# Fitting a minibinder to ribosomal protein uL24

The site on large ribosomal subunit protein uL24 poses an awkward chemical problem. Flexible, positively charged lysines and arginines sit among hydrophobic side chains and exposed backbone, so a binder has to accommodate charge, grease and hydrogen bonds close together.

The target sequence: MKSHVKKGDEVEVISGGSKGKRGKVLSVNAKKQQVVVEGARTMKKAIRRSEQNPDGGIVDQDGPIHLSNVKKLG

The starting 92-residue minibinder: SPAEALYDDLSNFPGVRVFIIGPEAVLTLDGDEATVYVRTDGEWVFLELDLTEFESMDEVYDEIVEFLEKYSDFSYSEALEIAESIIDILEQ

This is the structural model for those sequences.
Amino acid sequence: MKSHVKKGDEVEVISGGSKGKRGKVLSVNAKKQQVVVEGARTMKKAIRRSEQNPDGGIVDQDGPIHLSNVKKLG
Amino acid sequence: SPAEALYDDLSNFPGVRVFIIGPEAVLTLDGDEATVYVRTDGEWVFLELDLTEFESMDEVYDEIVEFLEKYSDFSYSEALEIAESIIDILEQ
């Protein structure tokens, strides 16, 4: 699958709950039709406890936005 | 509701199934990856589960309950109901 944006592009979210947000593309998954835009859909990720992370935790993470909801700027 | 808004944002992803569990709880399934979202304090918090890492659905249930107890505003009984509903979906 192809994508009209790539990591590092500046984009604007043009639809959905993050409409109007602008930011740099952090990652693209064309097979899943997903793009992660810095600051556009910030969520908190709970990290499961494991042998490597015995305490678990929570981190800020930008969540995915559908590729059709972003347009490239510039 | 917040869950309906998140559902709308997520439901167009190919191969992803999205379930509204409650007004502030959403489940997504993408192959063997299950993600549980809950809304608390105006933010979404989520737990990603790789179902291949678990030996039984009892283990998955326990992880979901722990997550809900730690990061949601649900009462204990609501957390159990949400976890049971999620397991019912996973077992279909």

All structures and binding effects here are computed predictions, not measurements. In each round, swaps are made in the binder and compared with the reference, meaning the best design so far.

## 1. What does asparagine in place of Asp9 do?

It scores far below the starting design. In the binder's first helix, Asp9 forms a salt bridge with the target's Arg41 and a hydrogen bond to its Gly17 backbone. Asparagine keeps the size but drops the charge, and the model finds no convincing placement for the binder, suggesting that the charge matters.

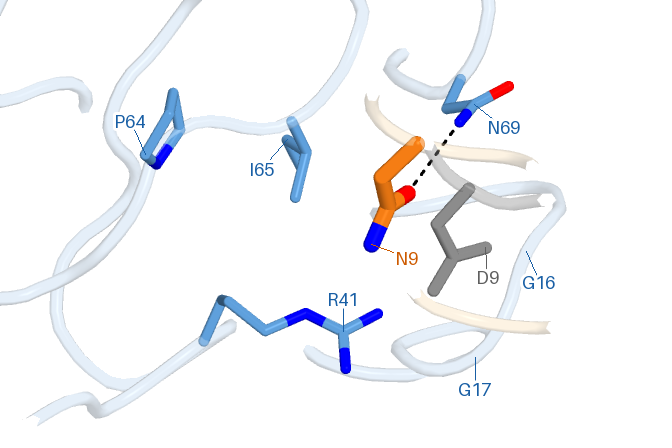
Asparagine in place of Asp9 near target Gly17 and Arg41, with the old side chain gray, the new one orange and the target's residues blue. Throughout, dashed lines are the polar contacts of just the one model drawn; the description keeps to bonds found in a majority of the models.

## 2. How about methionine in place of Asp9?

This design is less likely to bind, by the model, and its placement is also uncertain. Methionine could lie along the target's Arg41 but cannot pair with its charge. Asp9 stays.

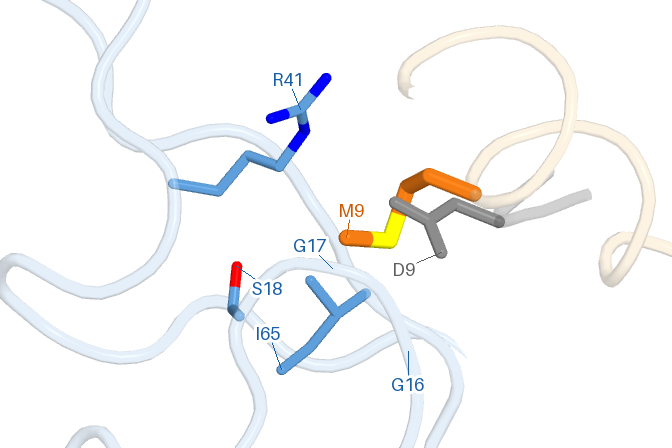
Methionine in place of Asp9, with target Gly17, Arg41 and Ile65.

## 3. What comes of valine in place of Pro14?

The variant scores above the reference and replaces it. Pro14, in a binder loop, rests against the target's Lys32 and Gln33; valine keeps only Lys32. Elsewhere, binder Lys70 gains a hydrogen bond to the target's Asp55 backbone, while binder Glu43 loses its salt bridge to Lys44. These contacts offer no clear explanation, though removing proline frees a backbone NH and may let the loop settle.

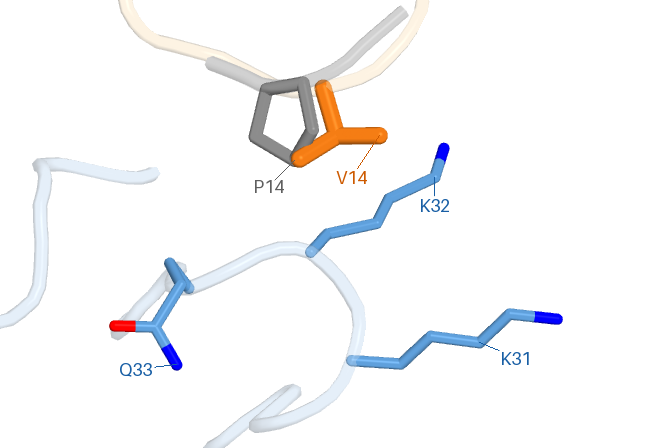
Valine in place of Pro14, beside target Lys32 and Gln33.

## 4. And tyrosine in place of Leu10?

By the model, binding becomes far more likely, and Tyr10 joins the reference. Leucine, in the first helix, only grazes the target's Arg41. Tyrosine reaches Met43 and Pro64 as well, though all these contacts are light. The larger ring may fill the space better, but the contacts alone hardly account for so large a gain.

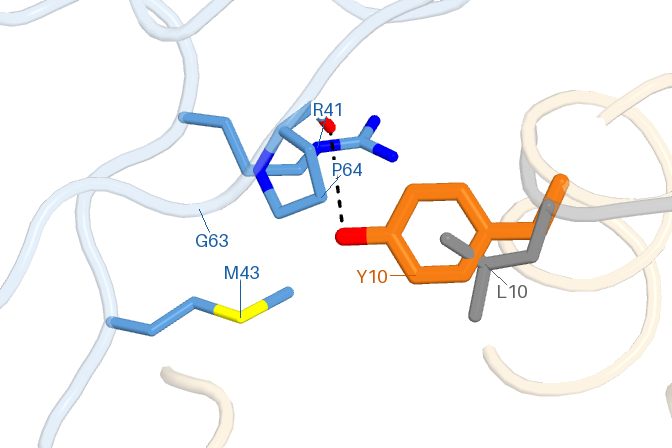
Tyrosine in place of Leu10, near target Arg41, Met43 and Pro64.

## 5. What about glutamine in place of Trp44, glutamate in place of Phe54 and histidine in place of Lys70?

Together they score far below the reference. In the binder's fourth strand, Gln44 keeps the backbone pairing with target Lys44 but loses tryptophan's packing on Met43. Glu54 gives up phenylalanine's contact with target Arg48, and His70 loses the bond to Asp55. The binder's Glu53 also stops pairing with Arg48. Losing aromatic surface may outweigh removing lysine's charge from beside target Arg49, but the effects cannot be separated.

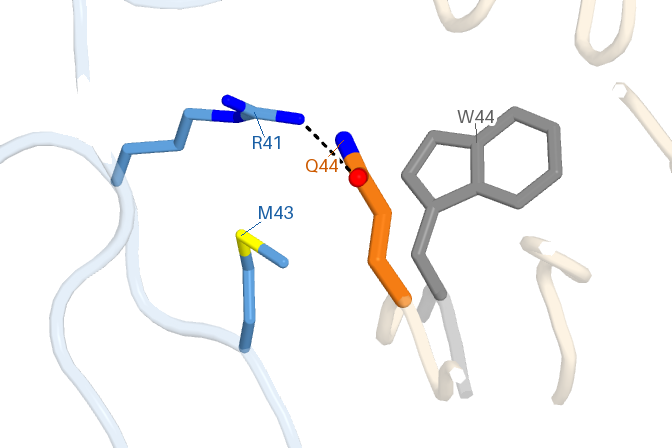
Glutamine in place of Trp44, with target Arg41 and Met43.

## 6. How do glutamate in place of Asp9, arginine in place of Asn12 and isoleucine in place of Ala79 fare?

This combination scores above the reference, and all three swaps carry forward. The longer Glu9 keeps the salt bridge to target Arg41 and trades the Gly17 bond for packing on Ile65 and His66, with hydrogen bonds to the His66 backbone and Asn69. Arg12 lies against His66, as asparagine does, and adds hydrogen bonds to His66 and Ser68.

Position 79, in the binder's third helix, has no lasting target contact either way. The richer network around the first helix is a plausible explanation, though no single swap can claim the gain.

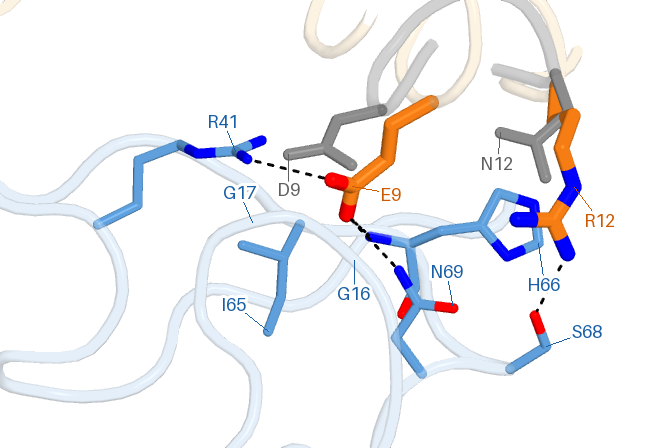
Glutamate in place of Asp9 and arginine in place of Asn12, with target Arg41, Ile65, His66, Ser68 and Asn69.

## 7. What happens with alanine in place of Val16?

The design scores below the reference. Val16, in a binder loop, just brushes the target's Gln34, and alanine loses that touch. So faint a contact explains little; valine may also support the loop's shape.

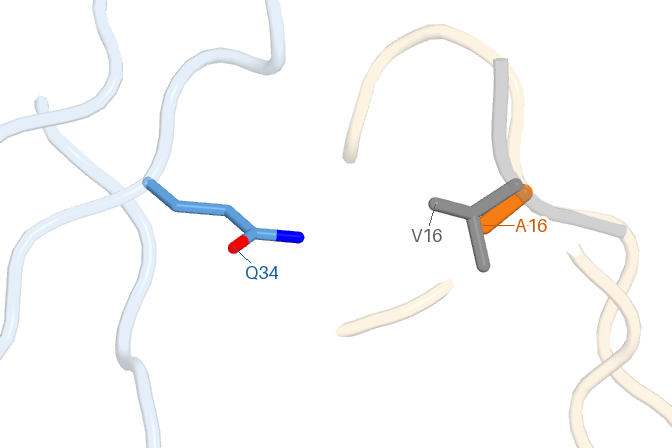
Alanine in place of Val16, near target Gln34.

## 8. What does tyrosine in place of Arg12 bring?

It makes binding far less likely, by the model. Tyrosine only skims the target's His66 and loses arginine's hydrogen bonds to His66 and Ser68. The binder's Glu9 also leaves Ile65 and His66 and bonds to the Gly17 backbone. Arginine's long, flexible side chain apparently helps seat its neighbor too.

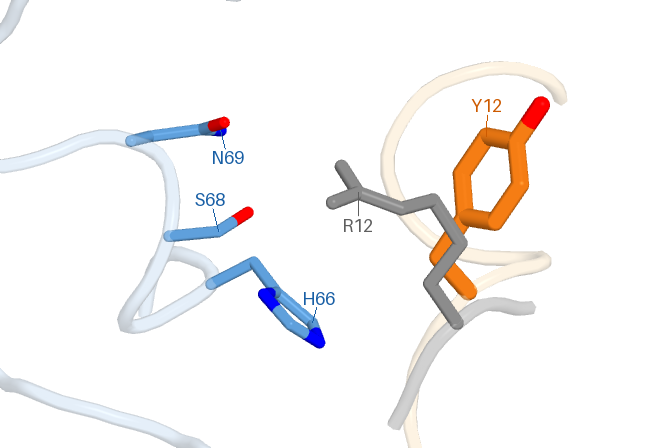
Tyrosine in place of Arg12, with target His66, Ser68 and Asn69.

## 9. What follows from serine in place of Phe46, glutamine in place of Glu63 and leucine in place of Tyr71?

The trio scores below the reference. Ser46 preserves the backbone pairing with target Lys44 and Ala46 but lacks the ring that covers Met43, Lys44 and Lys45. In the binder's second helix, Glu63 has by now formed a salt bridge with target Arg48, which glutamine reduces to a light touch. Leu71 just reaches target Ile58, whereas tyrosine sits against both Ala46 and Ile58. Any of these losses could contribute.

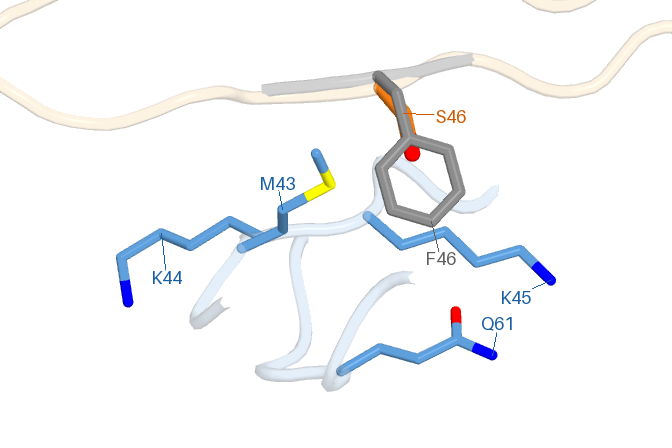
Serine in place of Phe46, beside target Met43, Lys44 and Lys45.

## 10. Where does glutamine in place of Glu43 lead?

It scores about level with the reference, which stays. Both side chains lie against the target's Lys44, and glutamine adds a hydrogen bond to its Thr42 backbone. This glutamate's salt bridge disappeared in round 3, which may be why its charge is dispensable.

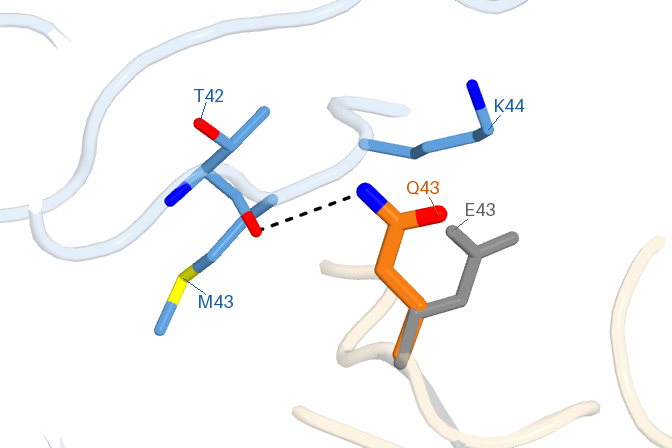
Glutamine in place of Glu43, with target Thr42 and Lys44.

## 11. What about phenylalanine in place of Trp44, glutamine in place of Val45 and aspartate in place of Glu63?

The model rates this design far less likely to bind. Yet each new residue keeps its predecessor's target partners: Phe44 has Met43 and the Lys44 backbone, Gln45 has Lys44, and Asp63 has Arg48. Elsewhere, binder Glu9 loses its packing on His66, and binder Glu43 on Lys44. The contacts leave the size of the drop unexplained, though a smaller ring, a weaker strand former and a shorter acid could each loosen the fit.

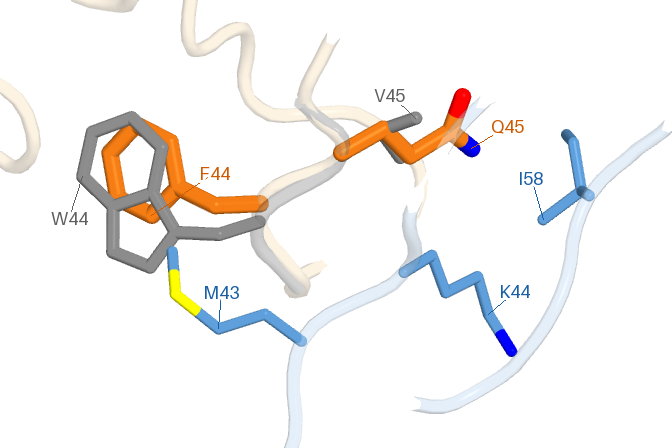
Phenylalanine in place of Trp44 and glutamine in place of Val45, near target Met43, Lys44 and Ile58.

## 12. How do alanine in place of Tyr37, glycine in place of Glu43 and leucine in place of Glu63 fare?

They score far below the reference, with no reliable placement on the target. The swaps remove a ring from target Met43, a side chain from Lys44 and a charged partner from Arg48. Glycine may also loosen the binder's strand, but the cause remains unresolved.

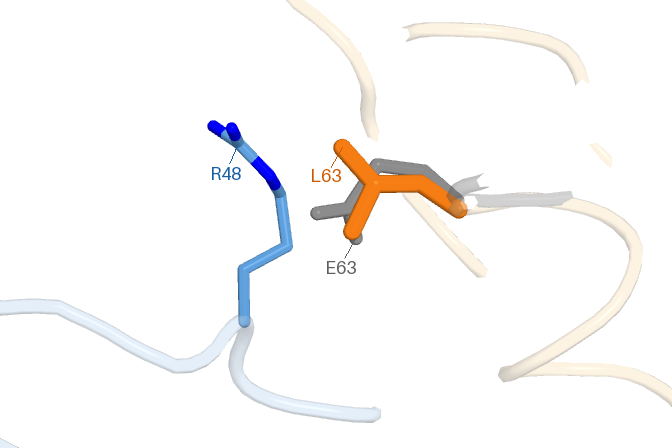
Leucine in place of Glu63 near target Arg48, with the variant laid onto the earlier design's pose.

## 13. What comes of proline in place of Val45, aspartate in place of Phe54 and proline in place of Glu66?

Binding is far less likely, by the model, which cannot settle on a pose. In the reference, Val45 rests on target Lys44, Phe54 rests on Arg48, and Glu66 pairs with Arg49. Proline lacks a backbone NH, so introducing it into both a strand and a helix may disturb the binder's fold as well as these contacts.

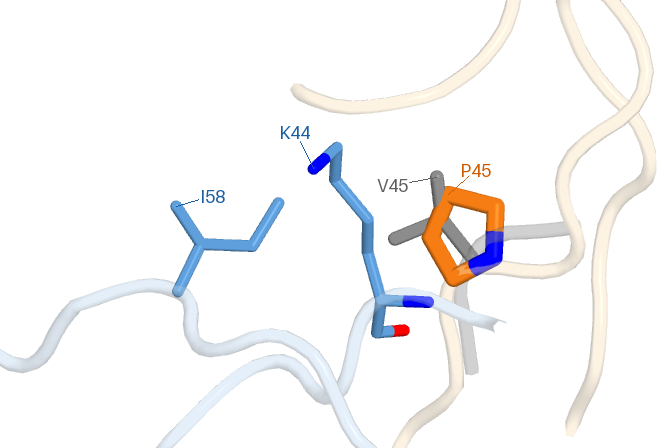
Proline in place of Val45 near target Lys44 and Ile58, with the variant laid onto the earlier design's pose.

## 14. And aspartate in place of Arg12?

This swap scores far below the reference. An acid might seem suited to a basic target, but the partners here are the target's His66 and Ser68. Aspartate hardly reaches the first and loses the second, while binder Glu9 again shifts from Ile65 and His66 toward Gly17. As with tyrosine, the likely problem is losing arginine's reach and hydrogen bonding.

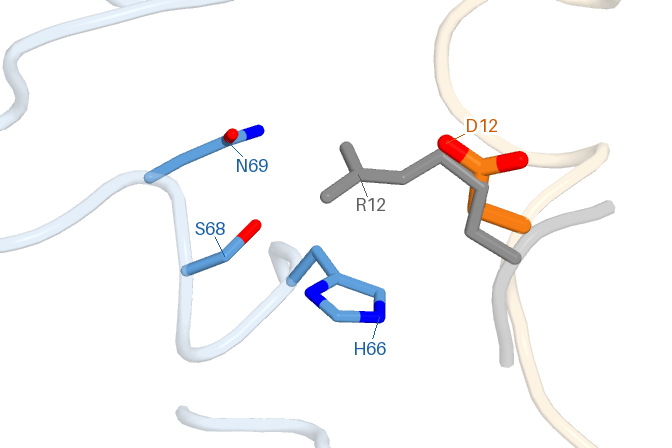
Aspartate in place of Arg12, with target His66, Ser68 and Asn69.

## 15. What happens with glycine in place of Phe13, leucine in place of Glu63 and aspartate in place of Glu66?

The result scores far below the reference. The binder's Phe13 nestles among target Gln33, Gln34, Pro64, Ile65 and His66, whereas glycine only grazes Lys31 and Lys32. Leu63 touches target Arg48 without a salt bridge, and Asp66 loses Arg49. The binder's Val14 also loses a backbone bond it has acquired with Lys32. Emptying the phenylalanine's niche is a strong suspect, though it is not tested alone.

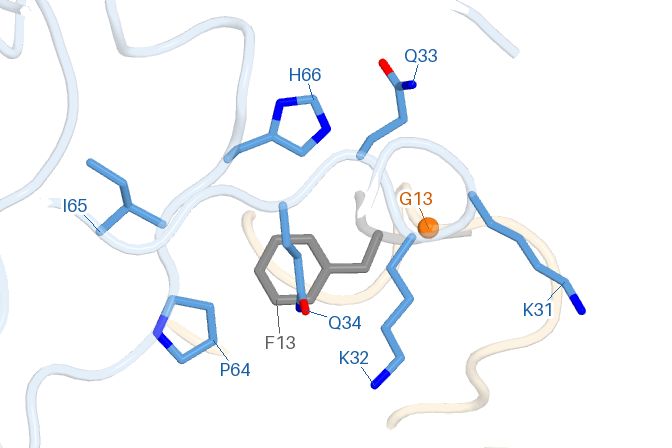
Glycine in place of Phe13, among target Lys32, Gln33, Gln34, Pro64, Ile65 and His66.

## 16. What does glutamine in place of Glu9 do?

By the model, the design is far less likely to bind. Glutamine hydrogen-bonds to the target's Arg41 and Pro64 backbone, but loses the salt bridge and the contacts with Ile65, His66 and Asn69. Binder Tyr10, which in the reference now packs on Pro64 and bonds to its backbone, loses both interactions. Echoing round 1, an amide seems a poor substitute for the acid.

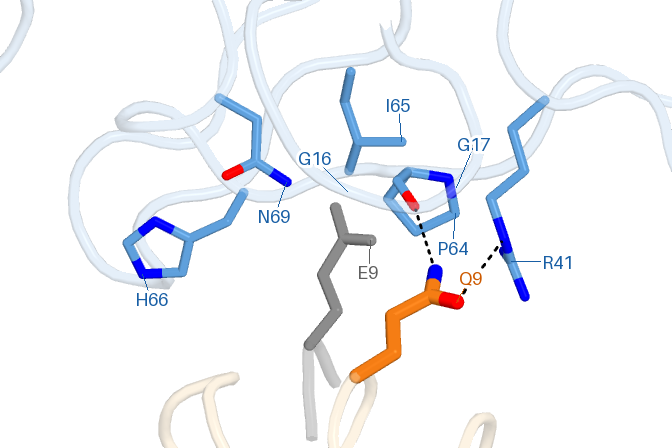
Glutamine in place of Glu9, with target Arg41, Pro64, Ile65, His66 and Asn69.

## 17. How about aspartate in place of Tyr10?

It scores far below the reference. Asp10 forms a salt bridge with target Arg41 and engages Gly17, Ile65 and His66, but gives up Pro64, while binder Glu9 loses Ile65 and His66. The new acid seems to take over its neighbor's role, shifting the helix and leaving nothing to replace the ring.

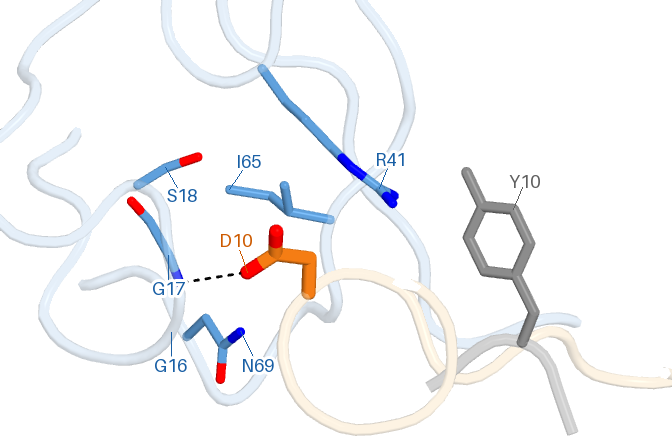
Aspartate in place of Tyr10 near target Gly17, Arg41 and Ile65, with the old binder laid onto the new pose.

## 18. What follows from alanine in place of Tyr37?

The model finds binding far less likely. Tyr37, in the binder's third strand, lies against target Met43, which alanine cannot reach. Binder Glu9 also loses its hold on Ile65 and His66. Isolated from the other swaps of round 12, this one is costly by itself, suggesting that the ring helps position the wider interface.

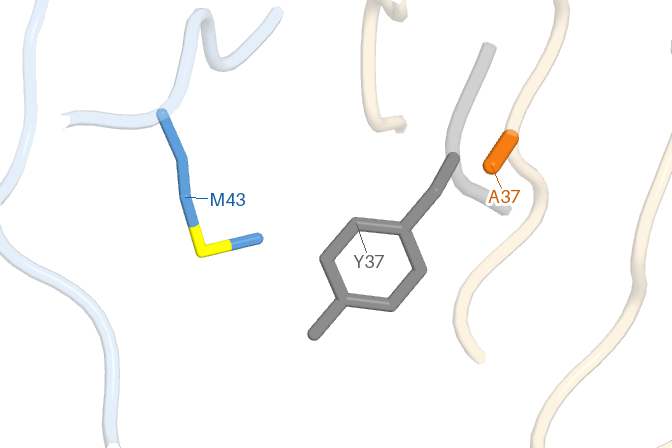
Alanine in place of Tyr37, beside target Met43.

## What this target wants

The best design comes from round 6 and carries Glu9, Tyr10, Arg12, Val14 and Ile79. It scores far above the start, with a confidently predicted interface.

Its sequence: SPAEALYDEYSRFVGVRVFIIGPEAVLTLDGDEATVYVRTDGEWVFLELDLTEFESMDEVYDEIVEFLEKYSDFSYSEILEIAESIIDILEQ

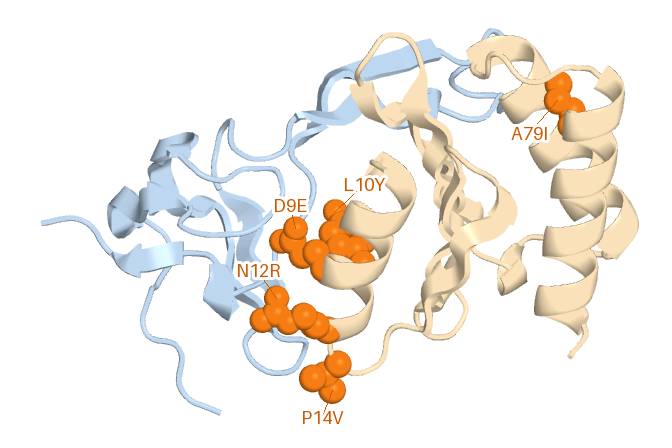
The final complex, with the target pale blue, the binder pale orange and side chains that differ from the start shown as orange spheres.

On the binder's first helix, the predictions favor an acid at position 9 facing target Arg41, tyrosine at 10 against Arg41 and Pro64, and arginine at 12 reaching His66 and Ser68. In the following loop, they favor valine over proline at 14 and over alanine at 16. The ring of Tyr37 belongs against target Met43.

Evidence from combined swaps, which is less direct, supports keeping the binder's aromatics at 13, 44, 46, 54 and 71, its backbone pairing with target Lys44 and Ala46, and Glu63 and Glu66 opposite Arg48 and Arg49. Binder position 43 accepts glutamate or glutamine.

The predictions argue against neutralizing position 9, shrinking the interface rings and, more tentatively, putting proline into the binder's strand or helix. They also discourage adding acids simply because the target is basic: aspartate at 10 or 12 scores far below the side chain it replaces.